# Mutating a nanobody against a Fis family regulator

The target is a Fis family transcriptional regulator from Cyanophyceae, possibly a single domain of it.

Target sequence: MEPVTLTASAIAVLIATKAFEKTGEKLTESVWNSVEKFLAHLQRKDPKTAEAIAVVAKQPELAQQQPTAYGQQALIEKVENLIQNDRELRKLTEAIQTAVQAQPGAVVNMTKLAEKIGVVNQGTIIGQTNNFSL

Starting nanobody: QVQLQESGGGLVQPGGSLRLSCAASGSTLLVLRMGWYRQAPGKQREQVATINFFGFTKYADSVKGRFTISRDNAKNTVYLQMNSLKPEDTAVYYCNADVVEAGGDPRESWGQGTQVTVSS

Modelled complex:
């Protein structure tokens, strides 16, 4: 049952901030390689966003303590804004999504995590969720 | 300018241990994969161990179970704990990193090397 639909950007940020580590799920080398490419591209194109993600990865409590600057929802929104005019960044987030989808149960565990931390209304459907699947 | 500085090399008896350290420094730097390579006299440089930003590790078969790579992302520092050293581990050990300066392209950076000698 999936109460929200996660975008590629959401999956990328949740992994890059190491939020997923708390679920106990082990992600493959392929996923981590894709996330490193994503971070490298962000460092090139929008260093402030890349730095914020890296800071949260090192100090996860900042996401809760300073949600405007370091919250996963705020960081996801920044990435979604960036991909509107950056085709390569969009492809990198999609590569991460594809790699995660190849791991059984990883998308379900990420969706449960997103619900716990309040990450909602992902992708192009702003302000809405698909409640029929709940 | 990115600089990689190794330390911790030296002379040790067979069966001994050493711990190498390498710190990456530079302004506004994202350090991704870090690793250790080694080169013995007359041989090509070979990968010993790598660790990515998120902690995923790889080891050469010749060092598995004896060497452990780790990193401290707050200090941009990588470590190589070398246990049960053998004479064939004698080499210059080089630190290597994939780095991205703010606004720049990814690139590879190398340290100047530290000598490890395992001898009776």
């Amino acid at each position: 049952m999936e109460p929200v639909t996660l975008t590629a950007s959401a999956i990328a940020v949740l992994i890059a901030t190491k939020a997923f580590e708390k679920t106990g799920e082990k992600l493959t080398e392929s996923v981590w390689n894709s996330v490193e490419k994503f971070l490298a591209h962000l460092q090139r194109k929008d260093p402030k966003t890349a730095e914020a993600i890296a800071v949260v990865a090192k100090q996860p409590e900042l996401a809760q303590q300073q949600p405007t600057a370091y919250g996963q929802q705020a960081l996801i929104e920044k990435v979604e804004n960036l991909i509107q005019n950056d085709r390569e960044l969009r492809k990198l987030t999609e590569a991460i999504q594809t790699a995660v989808q190849a791991q059984p149960g990883a998308v379900v565990n990420m969706t449960k995590l997103a619900e716990k931390i309040g990450v909602v209304n992902q992708g192009t459907i702003i302000g809405q969720t698909n409640n029929f699947s709940l | 300018q990115v600089q990689l500085q190794e330390s911790g090399g030296g002379l040790v008896q067979p069966g001994g241990s050493l711990r190498l350290s390498c710190a990456a420094s530079g302004s506004t730097l994202l350090v991704l994969r870090m690793g250790w390579y080694r080169q013995a006299p007359g041989k090509q440089r070979e990968q010993v161990a790598t660790i990515n930003f998120f902690g995923f590790t790889k080891y050469a078969d010749s060092v598995k179970g004896r060497f452990t790579i780790s990193r401290d992302n707050a200090k941009n520092t990588v470590y190589l704990q070398m246990n049960s050293l053998k004479p064939e581990d004698t080499a210059v050990y080089y630190c290597n990193a994939d780095v991205v300066e703010a606004g720049g392209d990814p690139r590879e950076s190398w340290g100047q090397g530290t000598q490890v000698t395992v001898s009776s």

Numbering is sequential along each chain, without an antibody scheme. All structures and effects here are a model's predictions, plausible but untested by experiment.

The nanobody starts against a mostly helical surface. In CDR1, L30 and L32 lie along the target's E36 to Q43 stretch. CDR2 reaches from the target's E29 to its K58, with binder F53 and F54 touching many residues between them. CDR3 covers the target's A40, Q43, R44 and P47. Each mutant is made from the running best, initially this design, and compared with it.

## Mutant 1: G103S

Problem: Binder G103, in CDR3, makes a backbone-to-backbone hydrogen bond with target Q43. A colleague expects G103S to weaken predicted binding. Do you agree?

Solution: Your colleague's guess holds: predicted binding is far weaker, and no reliable pose emerges. The loop may need a backbone shape that glycine adopts more easily than serine.

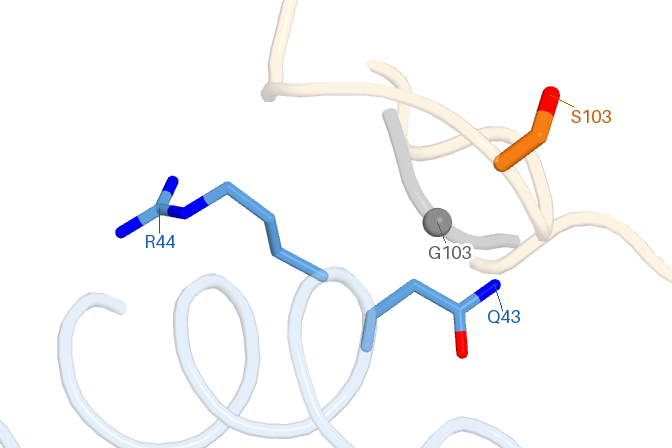
G103S laid onto the earlier pose near target Q43 and R44, with the old side chain gray, the new one orange and target residues blue. Here and below, any dashes link polar atoms that lie close in one sampled model; the text goes by what most predictions agree on, which may be fewer bonds.

## Mutant 2: N52D

Problem: Binder N52, in CDR2, rests against target E36. True or false: N52D makes a weaker predicted binder.

Solution: True, it is predicted to be weaker. Aspartate still touches E36 but brings one negative charge close to another, so repulsion is the likely cost.

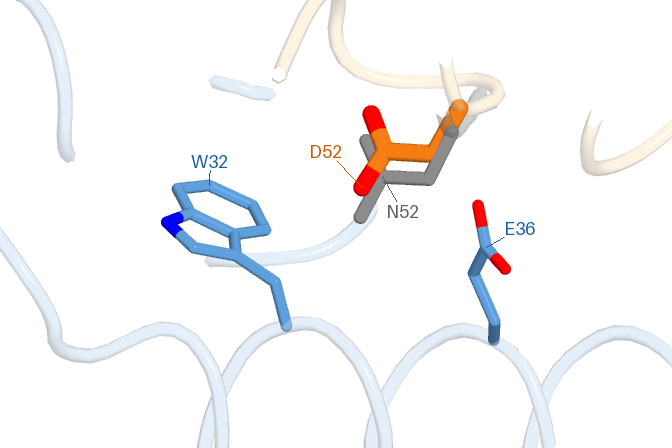
N52D with target W32 and E36.

## Mutant 3: R33Y

Problem: Binder R33, in CDR1, only grazes target E36. Does R33Y improve predicted binding?

Solution: No, predicted binding falls sharply, and the model cannot place the binder with confidence. So light a contact hardly explains this, though a positive charge near E36 may help.

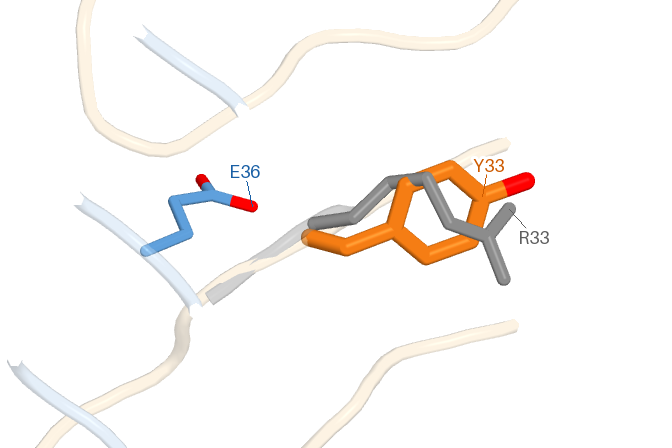
R33Y laid onto the earlier pose beside target E36.

## Mutant 4: D105Y

Problem: Binder D105, in CDR3, forms a salt bridge with target R44. Is a colleague right that D105Y should bind more poorly?

Solution: No, it is predicted to bind more strongly, and D105Y becomes the running best. Tyrosine lies against R44. An aromatic ring pairs well with arginine's flat, charged group, which may be worth more than a salt bridge competing with water.

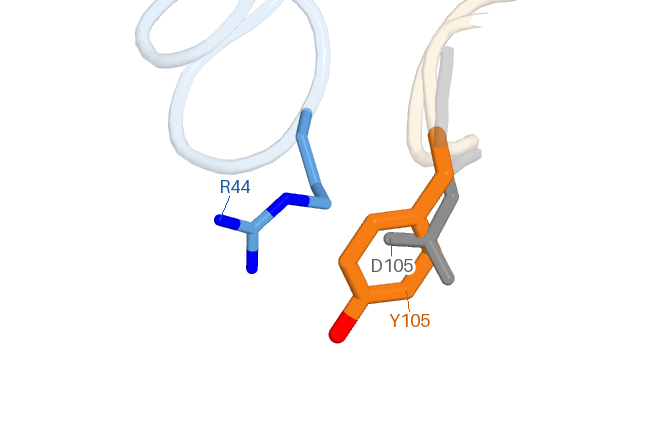
D105Y beside target R44.

## Mutant 5: Y105F

Problem: Binder Y105 now lies against target R44. True or false: Y105F weakens predicted binding.

Solution: False, the prediction barely shifts. Phenylalanine keeps the contact with R44, suggesting that the ring matters more than the hydroxyl. Tyrosine stays.

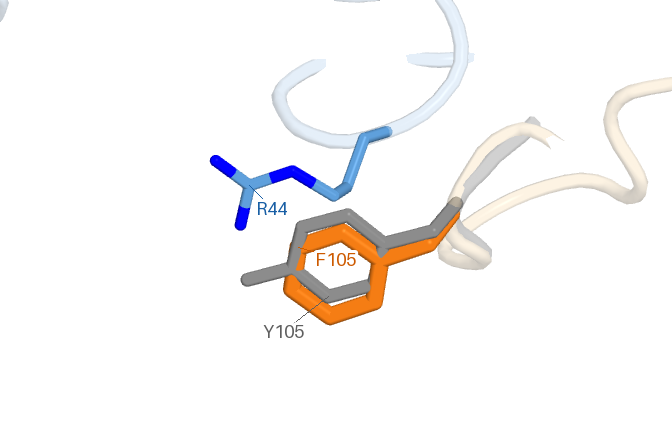
Y105F beside target R44.

## Mutant 6: F54W

Problem: Binder F54, in CDR2, nestles among target A16, K18, W32, V35, E36 and L39. Does F54W raise predicted binding?

Solution: Yes, predicted binding goes up, and the running best now carries D105Y + F54W. Tryptophan keeps those neighbors and adds a hydrogen bond to the backbone of target A16. Its larger ring probably fills the site better while supplying a donor that phenylalanine lacks.

Nearby, binder L32 shifts from target E36 to L39. Binder N52 trades simple contact with E36 for a hydrogen bond, while binder F53 loses its backbone hydrogen bond to E36.

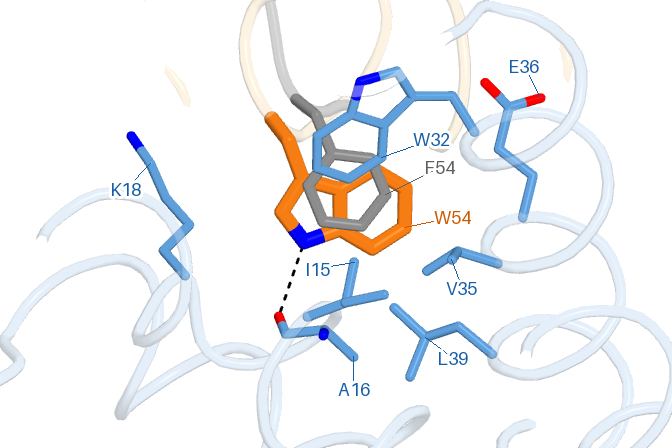
F54W among target I15, A16, K18, W32, V35, E36 and L39.

## Mutant 7: F53M

Problem: Binder F53, in CDR2, sits against the target's A54 and K58. A colleague thinks F53M lowers predicted affinity. What is your opinion?

Solution: Predicted affinity is indeed much lower. Methionine touches target L39 instead. Binder L32 slips from target L39 and A40 to E36, and binder N52 loses its hydrogen bond to E36. The rigid ring probably braces this region in a way a flexible chain cannot.

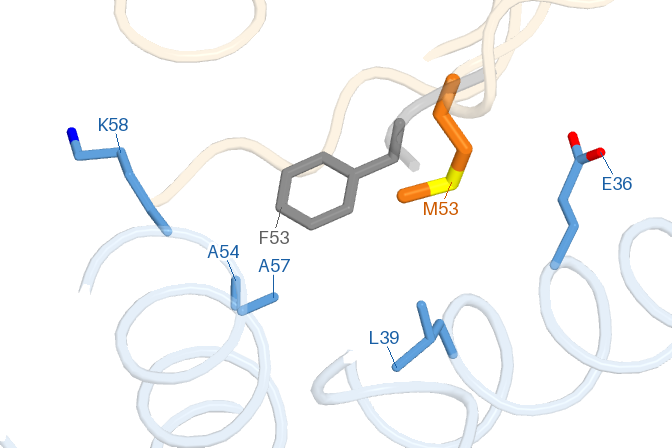
F53M with target E36, L39, A54, A57 and K58.

## Mutant 8: W54V

Problem: Binder W54 hydrogen-bonds to target A16 and touches target K18, W32, V35, E36 and L39. True or false: W54V makes a weaker predicted binder.

Solution: True, predicted binding is much weaker, with no trustworthy pose. Valine is hydrophobic but probably too small for a site that accommodates phenylalanine and favors tryptophan.

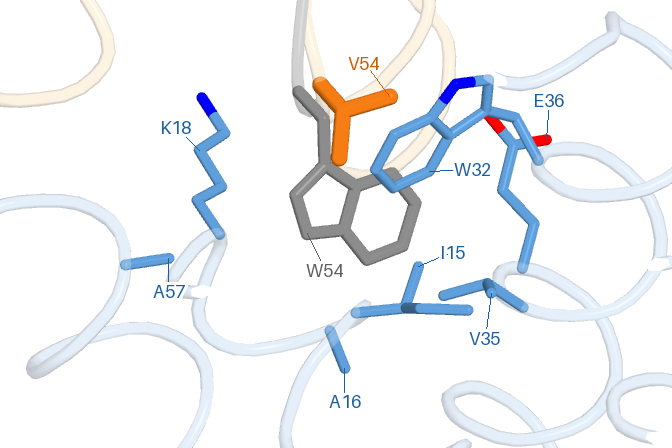
W54V among target I15, A16, K18, W32, V35, E36 and A57.

## Mutant 9: Y105W

Problem: In the current running best, binder Y105 both rests on target R44 and hydrogen-bonds to it. Does Y105W improve predicted binding?

Solution: No, predicted binding is far worse. Tryptophan finds no stable contact with the target. Since tyrosine and phenylalanine both fit, the double ring may be too bulky or wrongly shaped here.

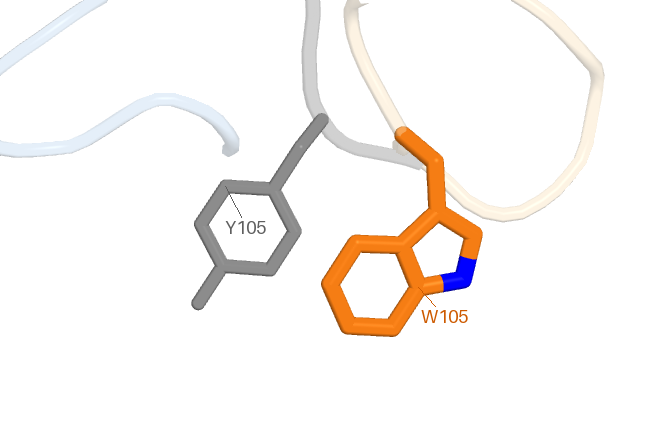
Y105W with the old binder laid onto the new pose and no target residue close enough to draw.

## Mutant 10: G104F

Problem: Binder G104, in CDR3, just brushes target R44. Is a colleague right to expect poorer binding from G104F?

Solution: Yes, predicted binding drops steeply and the pose becomes uncertain. The lost contact is too slight to explain this. As at position 103, glycine may be needed to shape the loop.

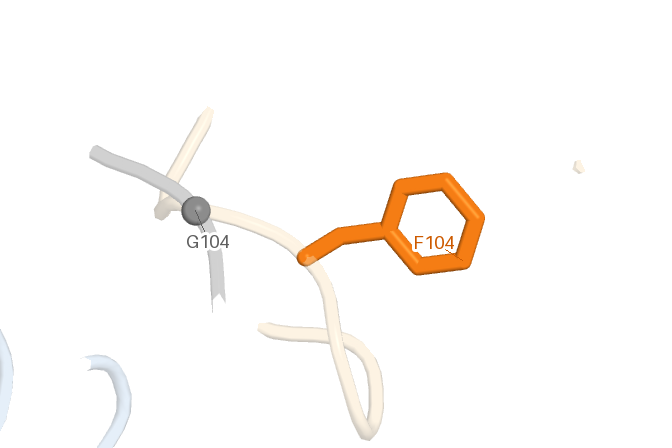
G104F, with no target residue close enough to draw.

## Mutant 11: L32A

Problem: Binder L32, in CDR1, covers target L39 and A40. True or false: L32A weakens predicted binding.

Solution: True, the predicted loss is large, and the model settles on no dependable pose. Alanine is probably too short to cover this hydrophobic patch.

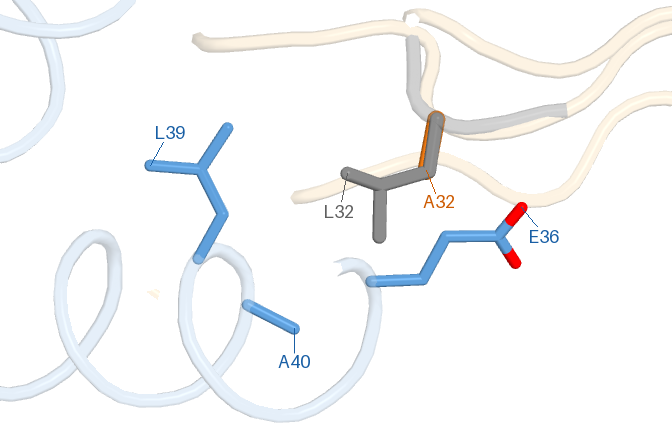
L32A laid onto the earlier pose near target E36, L39 and A40.

## Mutant 12: K58R

Problem: The binder's K58, in CDR2, lies against target E29 and forms a salt bridge with it. Does K58R strengthen predicted binding?

Solution: No, predicted binding is far weaker and the placement unreliable. Arginine keeps the positive charge, so losing a salt-bridge partner is no obvious explanation. Its broader tip may fit poorly.

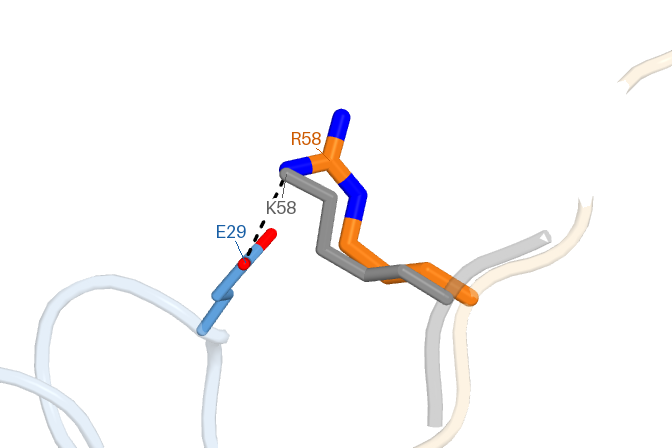
Binder K58R beside target E29.

## Mutant 13: Y105A

Problem: Binder Y105 holds target R44 by contact and a hydrogen bond. A colleague expects Y105A to bind more poorly. Would you?

Solution: The model agrees, predicting much poorer binding. Alanine makes no lasting target contact, and binder framework residue N73 loses touch with the target's K58. Without a ring against R44, the whole binder may sit less securely.

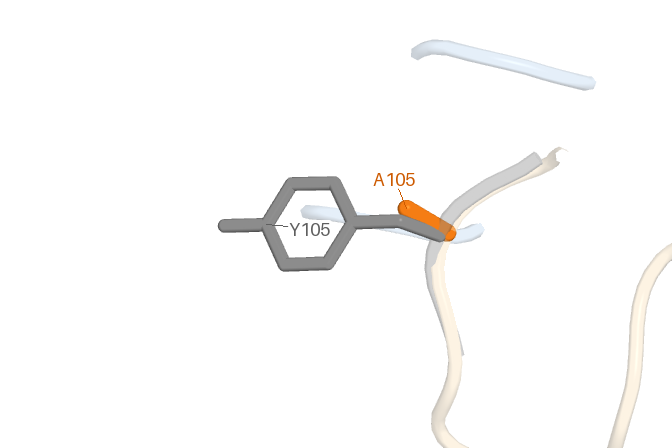
Y105A with the old binder laid onto the new pose and no target residue close enough to draw.

## Mutant 14: Y105H

Problem: Binder Y105 again starts against target R44, hydrogen bond included. True or false: Y105H makes a weaker predicted binder.

Solution: False, predicted binding is comparable. Histidine rests on R44 without the hydrogen bond. Together with phenylalanine, this suggests that a single flat ring is what counts. The running best keeps tyrosine.

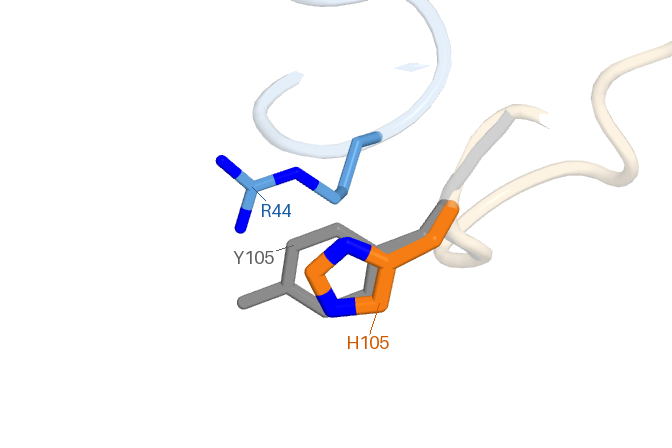
Y105H beside target R44.

## Mutant 15: L30N

Problem: Binder L30, in CDR1, leans on target L39 and Q43. Does L30N improve predicted binding?

Solution: No, predicted binding falls a long way, and no convincing pose appears. Asparagine is near leucine in size, but its polar amide is probably a poor partner for hydrophobic L39.

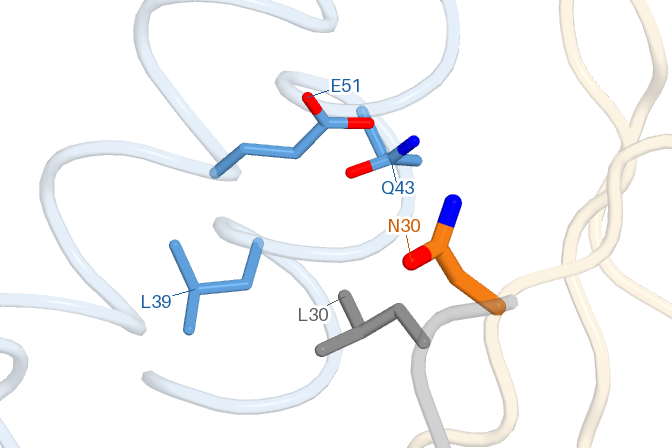
L30N with target L39, Q43 and E51.

## Mutant 16: A102G

Problem: Binder A102, in CDR3, touches target P47. Is a colleague right that A102G lowers predicted affinity?

Solution: Yes, predicted affinity is far lower, with the pose in doubt. The mutation removes the methyl group that meets the proline, and a third consecutive glycine may leave the loop too floppy.

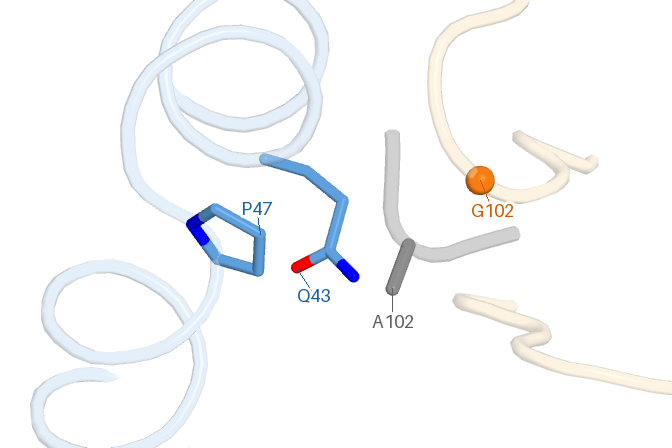
A102G with target Q43 and P47.

## Mutant 17: L30F

Problem: Binder L30 still leans on target L39 and Q43. True or false: L30F weakens predicted binding.

Solution: True, predicted binding is much weaker, and the model is unsure where the binder sits. With asparagine also disfavored, the site seems to want leucine's shape as well as its hydrophobicity.

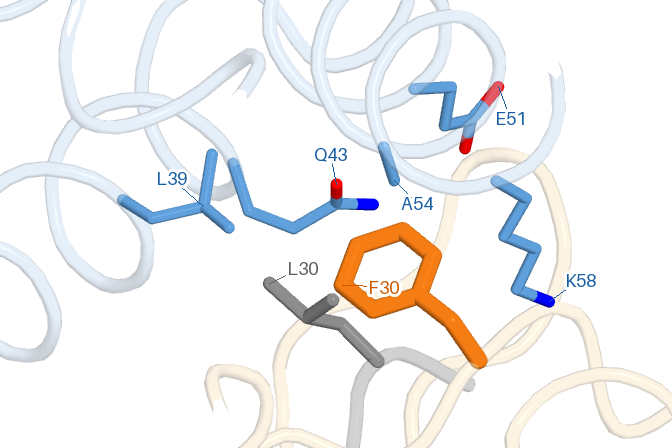
L30F with target L39, Q43, E51, A54 and K58.

## Mutant 18: L32R

Problem: Binder L32 lies over target L39 and A40. Does L32R raise predicted binding?

Solution: No, predicted binding declines sharply, without a reliable pose. Although target E36 is nearby, a long, charged side chain probably suits this nonpolar patch badly. Alanine's result likewise points to a need for hydrophobic bulk.

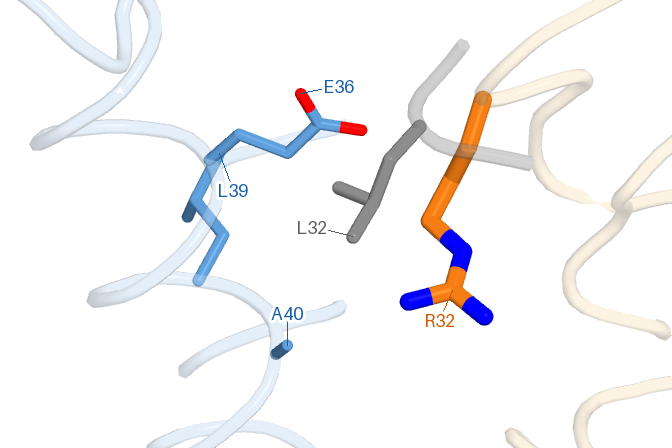
L32R with target E36, L39 and A40.

## The overall best and what the target wants

The overall best is D105Y + F54W. It is predicted to bind far better than the starting design, and its interface is modelled with confidence.

Final nanobody: QVQLQESGGGLVQPGGSLRLSCAASGSTLLVLRMGWYRQAPGKQREQVATINFWGFTKYADSVKGRFTISRDNAKNTVYLQMNSLKPEDTAVYYCNADVVEAGGYPRESWGQGTQVTVSS

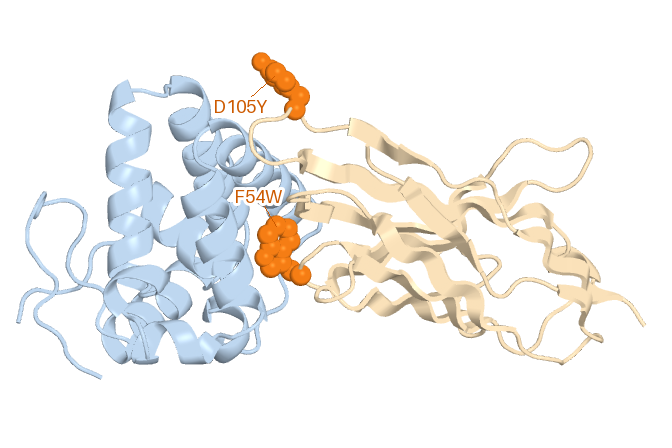
The final complex, with the target pale blue, the binder pale orange and the D105Y and F54W side chains as orange spheres.

In CDR2, the predictions favor large aromatics. Tryptophan at binder position 54 contacts the site around target W32, V35 and L39 and hydrogen-bonds to the A16 backbone. Phenylalanine at 53 rests on the target's A54 and K58. Valine at 54 and methionine at 53 are poor substitutes.

In CDR1, they favor leucine at 30 and 32, covering target L39, A40 and Q43. The smaller, polar, aromatic and charged replacements tried across these two positions are all strongly disfavored.

Near the target's acidic residues, they favor particular positive or neutral partners. In the final model, binder R33 forms a salt bridge with target E36 and a hydrogen bond to target N33. Binder N52 hydrogen-bonds to E36, and binder K58 pairs with target E29. Avoid tyrosine at 33, aspartate at 52 and even arginine at 58.

In CDR3, they favor alanine at 102 against target P47, glycine at 103 and 104, and a single aromatic ring at 105 against target R44. Tyrosine, phenylalanine and histidine serve about equally there. The original aspartate is predicted to be weaker than tyrosine, and alanine and tryptophan far weaker.